# Side-chain swaps in a nanobody designed against YoeB

The site on the bacterial endoribonuclease YoeB posed a mixed chemical problem. Its largely helical surface placed leucine, isoleucine, proline, methionine and valine beside arginines and a glutamate, so a binder had to cover nonpolar side chains while accommodating nearby charges.

Target sequence: MAVLFPPRDDPARLIVLDEQVLADLTYWIRTEPRTAMRIVQLIEHASRDPLQGIGKPEPLKHRGADYWSRRITQEHRLVYLVRSDRVVFIQARYHY

Starting nanobody sequence: EVQLVESGGGLVQAGGSLRLSCVASGITLSGTLIAWYRQPPGNERDWVATIIRGLKLNADSVKGRFTVSRDNAKNTLYLQMNSLEPEDTATYYCWDQKDDIWGQGTLVTVSS

Folding the sequences together gives this model.
Amino acid sequence: MAVLFPPRDDPARLIVLDEQVLADLTYWIRTEPRTAMRIVQLIEHASRDPLQGIGKPEPLKHRGADYWSRRITQEHRLVYLVRSDRVVFIQARYHY
Amino acid sequence: EVQLVESGGGLVQAGGSLRLSCVASGITLSGTLIAWYRQPPGNERDWVATIIRGLKLNADSVKGRFTVSRDNAKNTLYLQMNSLEPEDTATYYCWDQKDDIWGQGTLVTVSS
Repeated sequence: MAVLFPPRDDPARLIVLDEQVLADLTYWIRTEPRTAMRIVQLIEHASRDPLQGIGKPEPLKHRGADYWSRRITQEHRLVYLVRSDRVVFIQARYHY
Repeated sequence: EVQLVESGGGLVQAGGSLRLSCVASGITLSGTLIAWYRQPPGNERDWVATIIRGLKLNADSVKGRFTVSRDNAKNTLYLQMNSLEPEDTATYYCWDQKDDIWGQGTLVTVSS
């Protein structure tokens, strides 16, 4: 199930959150809420400019075309898929 | 000085509804993680619901029944509690993650 997170200024792309991202956010809220805040910040930045910005965006060529990651912490990554009309956030915990 | 004041608790019959408020002063709620916790009698505090920049998350035990929201103009966090059960009886607290500050709590008692 996906939750759309509305863009703030200029909606170039829709925000789609996979159920895994919602579960990961719940985990971070219970264990380290500052990390949950950072993940939401990364989602907002990636939805406006998926290929550059905070968190050292990197392509994940092993996952397939248009998969990207941004660094949450040294151990954890935000993984997302870039489409022409949307950004699909897949995972916000663990490292690939 | 950061202060959080909860209100809206009381006695309600099972199946009923209550709306709790947490009024903040000394901090702007829109710029912080703020959450609802509850402490049932004789038990530890447990997370209930959080709002982060518009994203609303709930504990499984209250999913579909409780809704967190925020009114930025009033600097107030809300918890709408529907379909209340006796197991929801607890003191409800709001918590500001940035300063690690708790309110004094508001008691909710759900009678069968």

All structures and changes in binding came from prediction, not experiment. Each variant was compared with the parent sequence, meaning the best design up to that point. Residues were numbered sequentially along each chain, without an antibody numbering scheme.

## L to F at position 57

In the binder's CDR2 loop, L57 rested against I29 of the target. Swapping it for phenylalanine was predicted to be very helpful, and the variant became the parent sequence. F57 kept that contact and also reached target L25, suggesting that the larger ring covered this nonpolar patch more fully. The gain came even though binder L33 lost contact with target M37 and binder D46 lost its salt bridge to target R30.

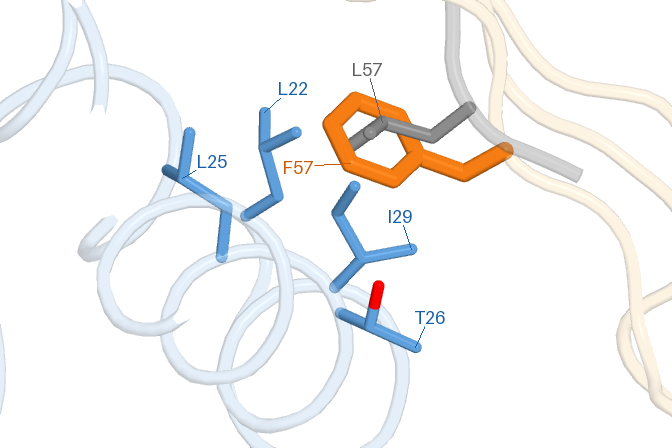
L to F at position 57, with the old side chain in gray, the new one in orange and target L22, L25, T26 and I29 in blue. These views use one predicted model apiece and draw its polar contacts as dashes; some don't hold up in repeat predictions, and the text doesn't count them.

## Q to L at position 97

Binder Q97, in CDR3, lay against target P33 and R34. Leucine here was predicted to be harmful and was not kept. It retained those contacts and added target M37, so wider nonpolar contact was not enough. The polar amide of glutamine may have been a better neighbor for the charged R34.

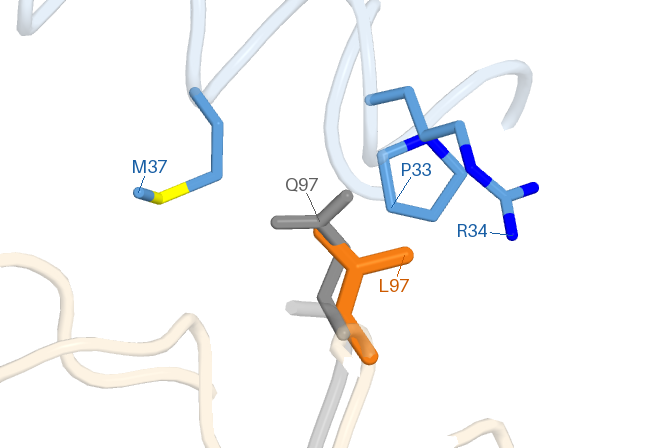
Q to L at position 97, beside target P33, R34 and M37.

## T to D at position 28 and I to V at position 52

Binder T28, in CDR1, had no lasting contact with the target, while I52, in CDR2, touched target I29 and V40. Together the swaps were predicted to be helpful, and both joined F57 in the parent sequence.

D28 also made no lasting contact, the smaller V52 touched only V40, and binder R53 now sat near the similarly charged R8 of the target. Valine may have eased crowding, or aspartate may have attracted the target's arginines from a distance, but neither swap was tested alone.

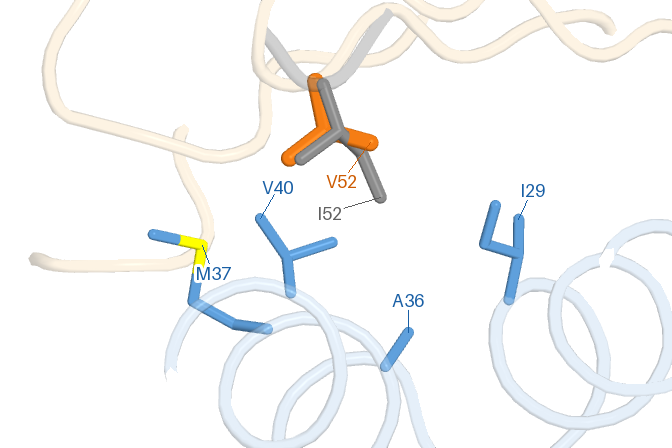
I to V at position 52, with target I29, A36, M37 and V40.

## G to I at position 31

G31, in the binder's CDR1, only grazed target M37. Isoleucine was predicted to be harmless but brought no gain, so the parent sequence stood. The larger side chain still only grazed M37, apparently finding little to cover. Binder R53 lost its contact with target F5 and its proximity to R8.

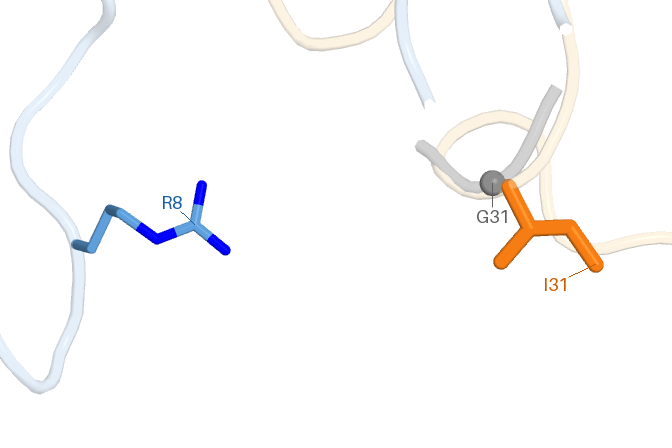
G to I at position 31, shown with target R8.

## Q to V at position 97 and K to Q at position 98

In the current parent sequence, Q97 touched target P33, R34 and M37, while its CDR3 neighbor K98 had no consistent partner. The double swap was predicted to be very harmful and was discarded. V97 met the same target residues, and Q98 brushed M37. Binder L33 gained contact with M37, but binder R53 and L55 came away from target V40 and L17, respectively. This hinted at a shift across the interface, though the variant could not show which swap was responsible.

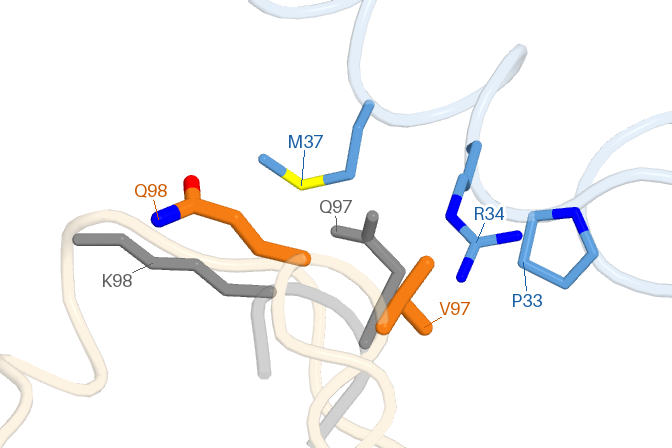
Q to V at position 97 and K to Q at position 98, with target P33, R34 and M37.

## K to T at position 56 and Q to V at position 97

Binder K56, in CDR2, made no sustained contact, whereas Q97 lay on target P33, R34 and M37. The predicted effect was again very harmful, leaving the parent sequence unchanged. T56 found no partner, V97 kept glutamine's contacts and added a backbone hydrogen bond to R34, and binder L33 and K98 reached M37. These added contacts did not explain the loss, but suspicion fell on the valine shared with the previous variant.

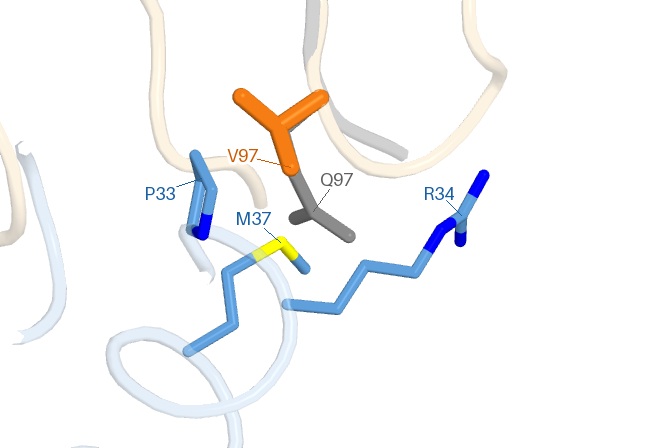
Q to V at position 97, near target P33, R34 and M37.

## G to K at position 31

Lysine replaced binder G31, which had only marginal contact with target M37. The swap was predicted to be neutral and was not carried forward. K31 reached M37 no better, and binder R53 again drew away from target F5 and R8. Tolerance of both isoleucine and lysine suggested a position at the rim of the interface.

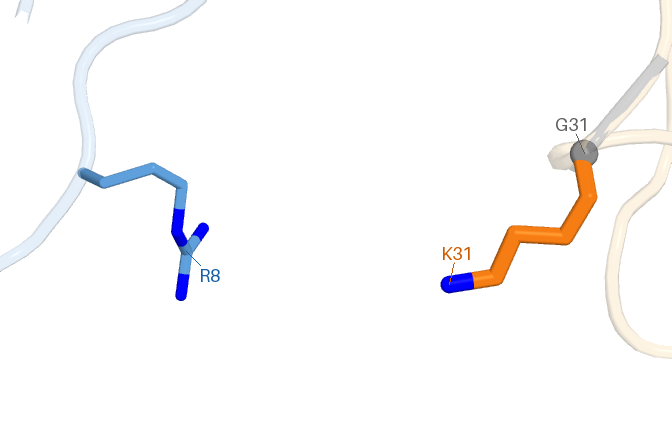
G to K at position 31, shown with target R8.

## R to E at position 53 and F to W at position 57

In CDR2, binder R53 lay against target F5, V40 and E44, forming a salt bridge with E44 while sitting near R8. Binder F57 now covered target L25, T26 and I29. Changing both was predicted to be very harmful, and neither swap was kept.

The variant could not be placed reliably on the target, so its contacts were unknown. Glutamate would be expected to repel E44, and tryptophan may have been too bulky for the patch under F57. Either or both could have caused the loss.

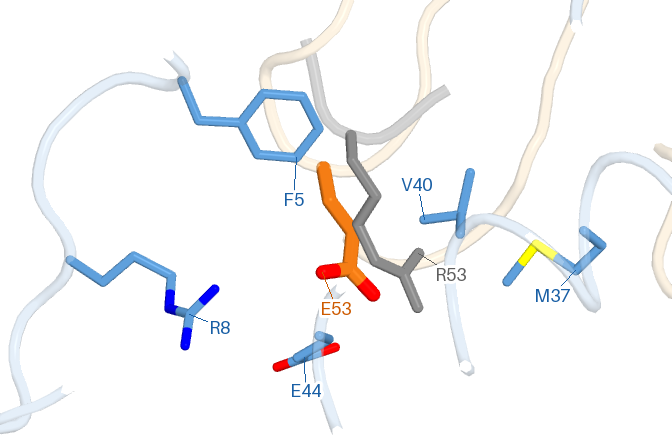
R to E at position 53, with target F5, R8, M37, V40 and E44.

## Q to V at position 97

Here valine alone replaced binder Q97, the residue facing target P33, R34 and M37. This single swap was predicted to be very harmful, and glutamine stayed. V97 touched the same residues and binder K98 gained M37, so the contacts offered no explanation.

Valine was thus sufficient for a loss like those of the earlier pairs that contained it. Like leucine, it lacked the polar amide, and its shorter shape, branched next to the backbone, may have made it the poorer of the two.

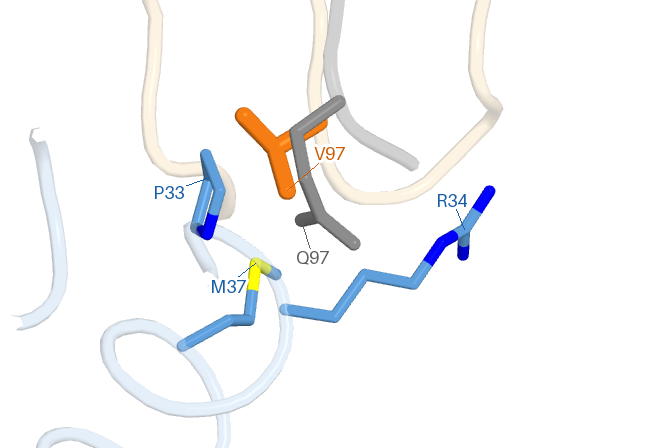
Q to V at position 97, facing target P33, R34 and M37.

## D to S at position 99

Binder D99, in CDR3, had no regular contact with the target. With serine, predicted binding was essentially unchanged, and the parent sequence was retained. S99 likewise made no contact, although binder R53 moved away from target R8. The negative charge at position 99 appeared to contribute little.

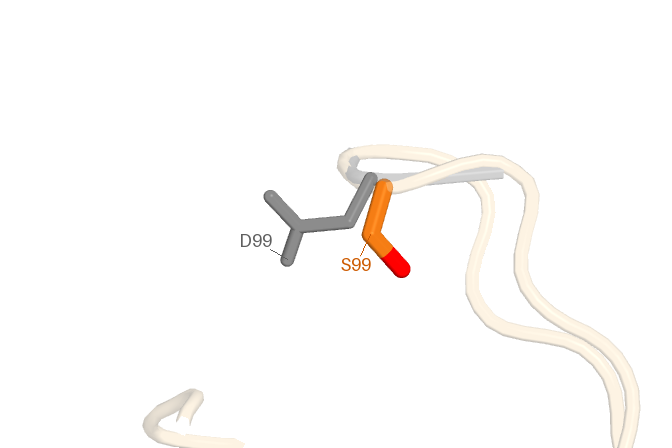
D to S at position 99, with no target residue near enough to be drawn.

## S to Q at position 30

S30, in the binder's CDR1, had no stable partner on the target. Glutamine was predicted to be harmless, without a benefit that would carry it forward. The longer side chain still found no partner, probably remaining in solvent. Binder R53 was again farther from target R8.

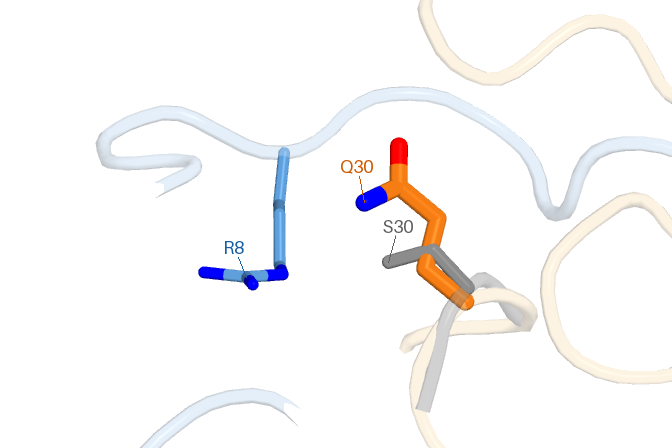
S to Q at position 30, shown with target R8.

## F to Y at position 57

The ring of binder F57 rested on target L25, T26 and I29, and tyrosine added only a hydroxyl group to it. That addition was predicted to be very harmful, so phenylalanine remained. No dependable bound arrangement emerged from which to read contacts. The hydroxyl may have crowded the target or been buried without a hydrogen-bond partner. A snug nonpolar site would also fit the poorer results with leucine and with the tryptophan-containing variant.

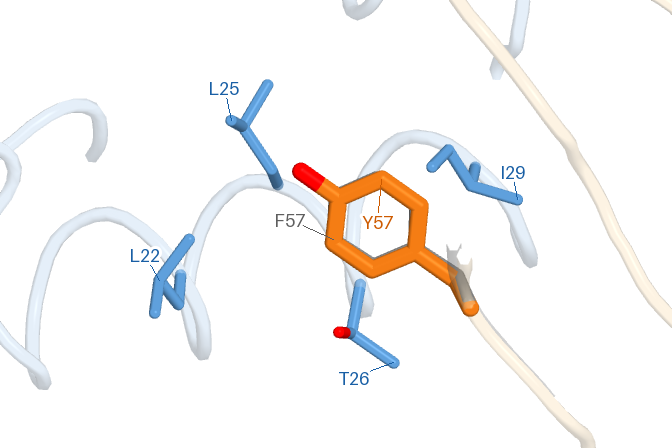
F to Y at position 57, overlaid on the pose of the parent sequence, with target L22, L25, T26 and I29.

## G to P at position 54 and Q to V at position 97

Binder G54, in CDR2, lacked a lasting contact, while Q97 met target P33, R34 and M37. The combination was predicted to be very harmful and was dropped. P54 reached target F5, V97 kept the existing contacts, and binder L33 and K98 gained M37, but binder R53 no longer packed against target V40 and E44. Because valine alone gave a large loss, the effect of proline remained unresolved.

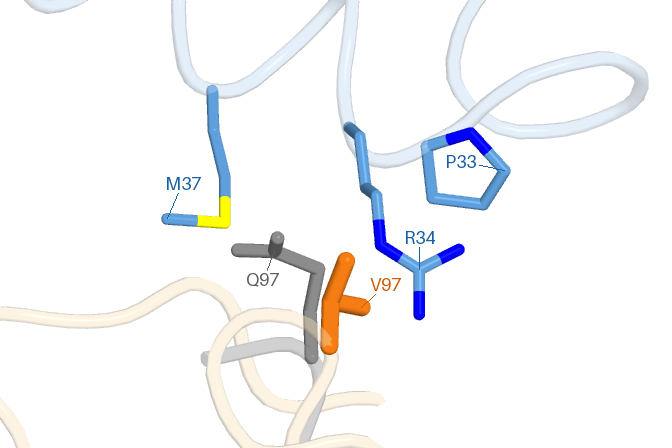
Q to V at position 97, alongside target P33, R34 and M37.

## G to K at position 31 and Q to V at position 97

Binder G31 skimmed target M37, and Q97 lay against P33, R34 and M37. Swapping both was predicted to be very harmful, and the parent sequence held. K31 lightly touched target R8, while V97 kept glutamine's partners. Binder L33 and K98 gained M37, and binder R53 and L55 lost target V40 and L17, respectively. The single swaps pointed to valine as the cause, with no rescue by lysine.

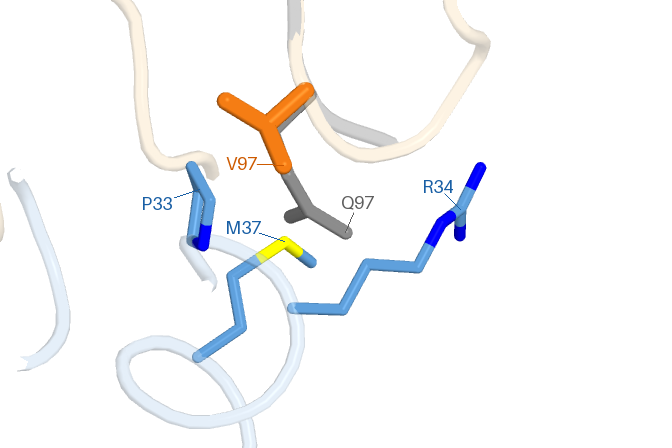
Q to V at position 97, shown with target P33, R34 and M37.

## S to Y at position 30

Tyrosine replaced binder S30, which had made no persistent target contact. The predicted effect was neutral, and the swap was not adopted. Y30 nevertheless lay against target R8 and formed hydrogen bonds to the backbone of target P6 and R8. Binder D28 gained a salt bridge to R8, and binder R53 was no longer close to it. These bonds to a target loop may only have repaid the cost of displacing water and restricting motion.

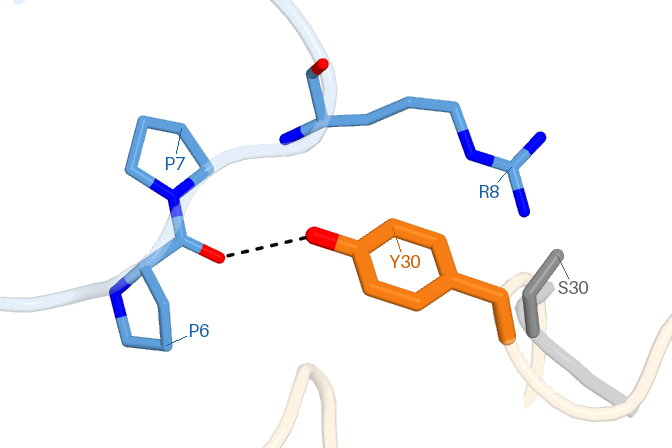
S to Y at position 30, with target P6, P7 and R8.

## G to K at position 31 and Q to D at position 97

Binder G31 scarcely reached target M37, whereas Q97 spanned P33, R34 and M37. This pair was predicted to be harmful and was not kept. K31 only brushed M37, D97 retained just P33, and binder R53 drew away from target F5 and R8. Since lysine alone had been neutral, aspartate was the likelier cause. It was perhaps too short to span the patch, and it formed no salt bridge with R34.

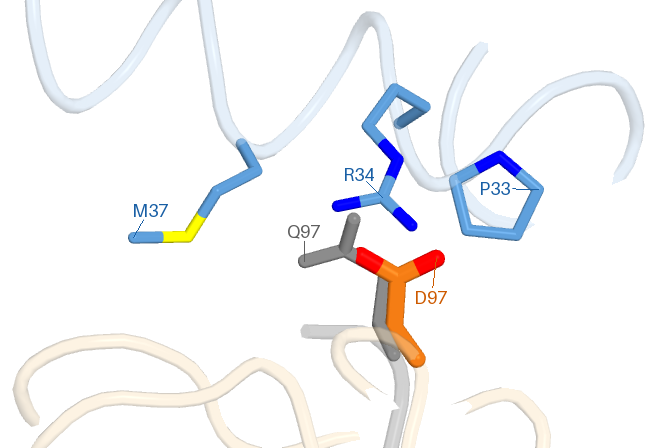
Q to D at position 97, beside target P33, R34 and M37.

## The resulting design and what the predictions favored

The best design carried T to D at position 28, I to V at position 52 and L to F at position 57. It was predicted to bind far better than the starting nanobody, and its interface was modelled with confidence.

Final sequence: EVQLVESGGGLVQAGGSLRLSCVASGIDLSGTLIAWYRQPPGNERDWVATIVRGLKFNADSVKGRFTVSRDNAKNTLYLQMNSLEPEDTATYYCWDQKDDIWGQGTLVTVSS

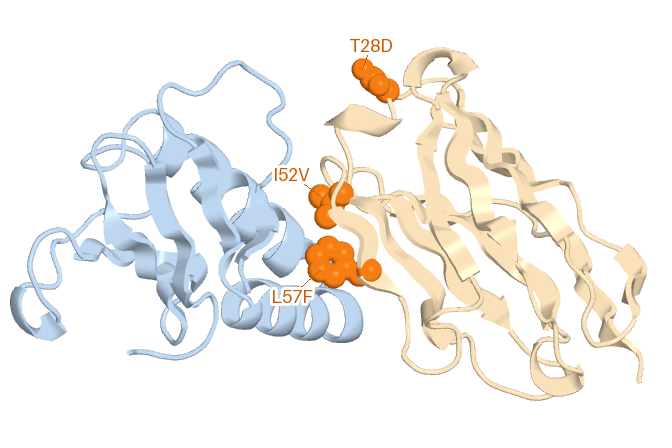
The whole final complex, with the target in pale blue, the binder in pale orange and the side chains that differ from the start as orange spheres.

The predictions favored nonpolar coverage of the target's helical surface, with phenylalanine at binder position 57 over target L25, T26 and I29. Binder W47 and T50 also met I29, L33 and W95 covered target P33, and L55 touched target F5 and L17, although none of these was varied. Binder V52 lay on target V40, and was favored together with D28.

Among the polar contacts, the predictions favored the long, uncharged glutamine at position 97, against target P33, R34 and M37. Arginine at position 53 paired with target E44, though its contribution was never isolated. The swaps tried at positions 30, 31 and 99 offered no predicted gain, even where they added contacts. The choices to avoid were tyrosine at 57, glutamate at 53 combined with tryptophan at 57, and leucine, probably aspartate and above all valine at 97.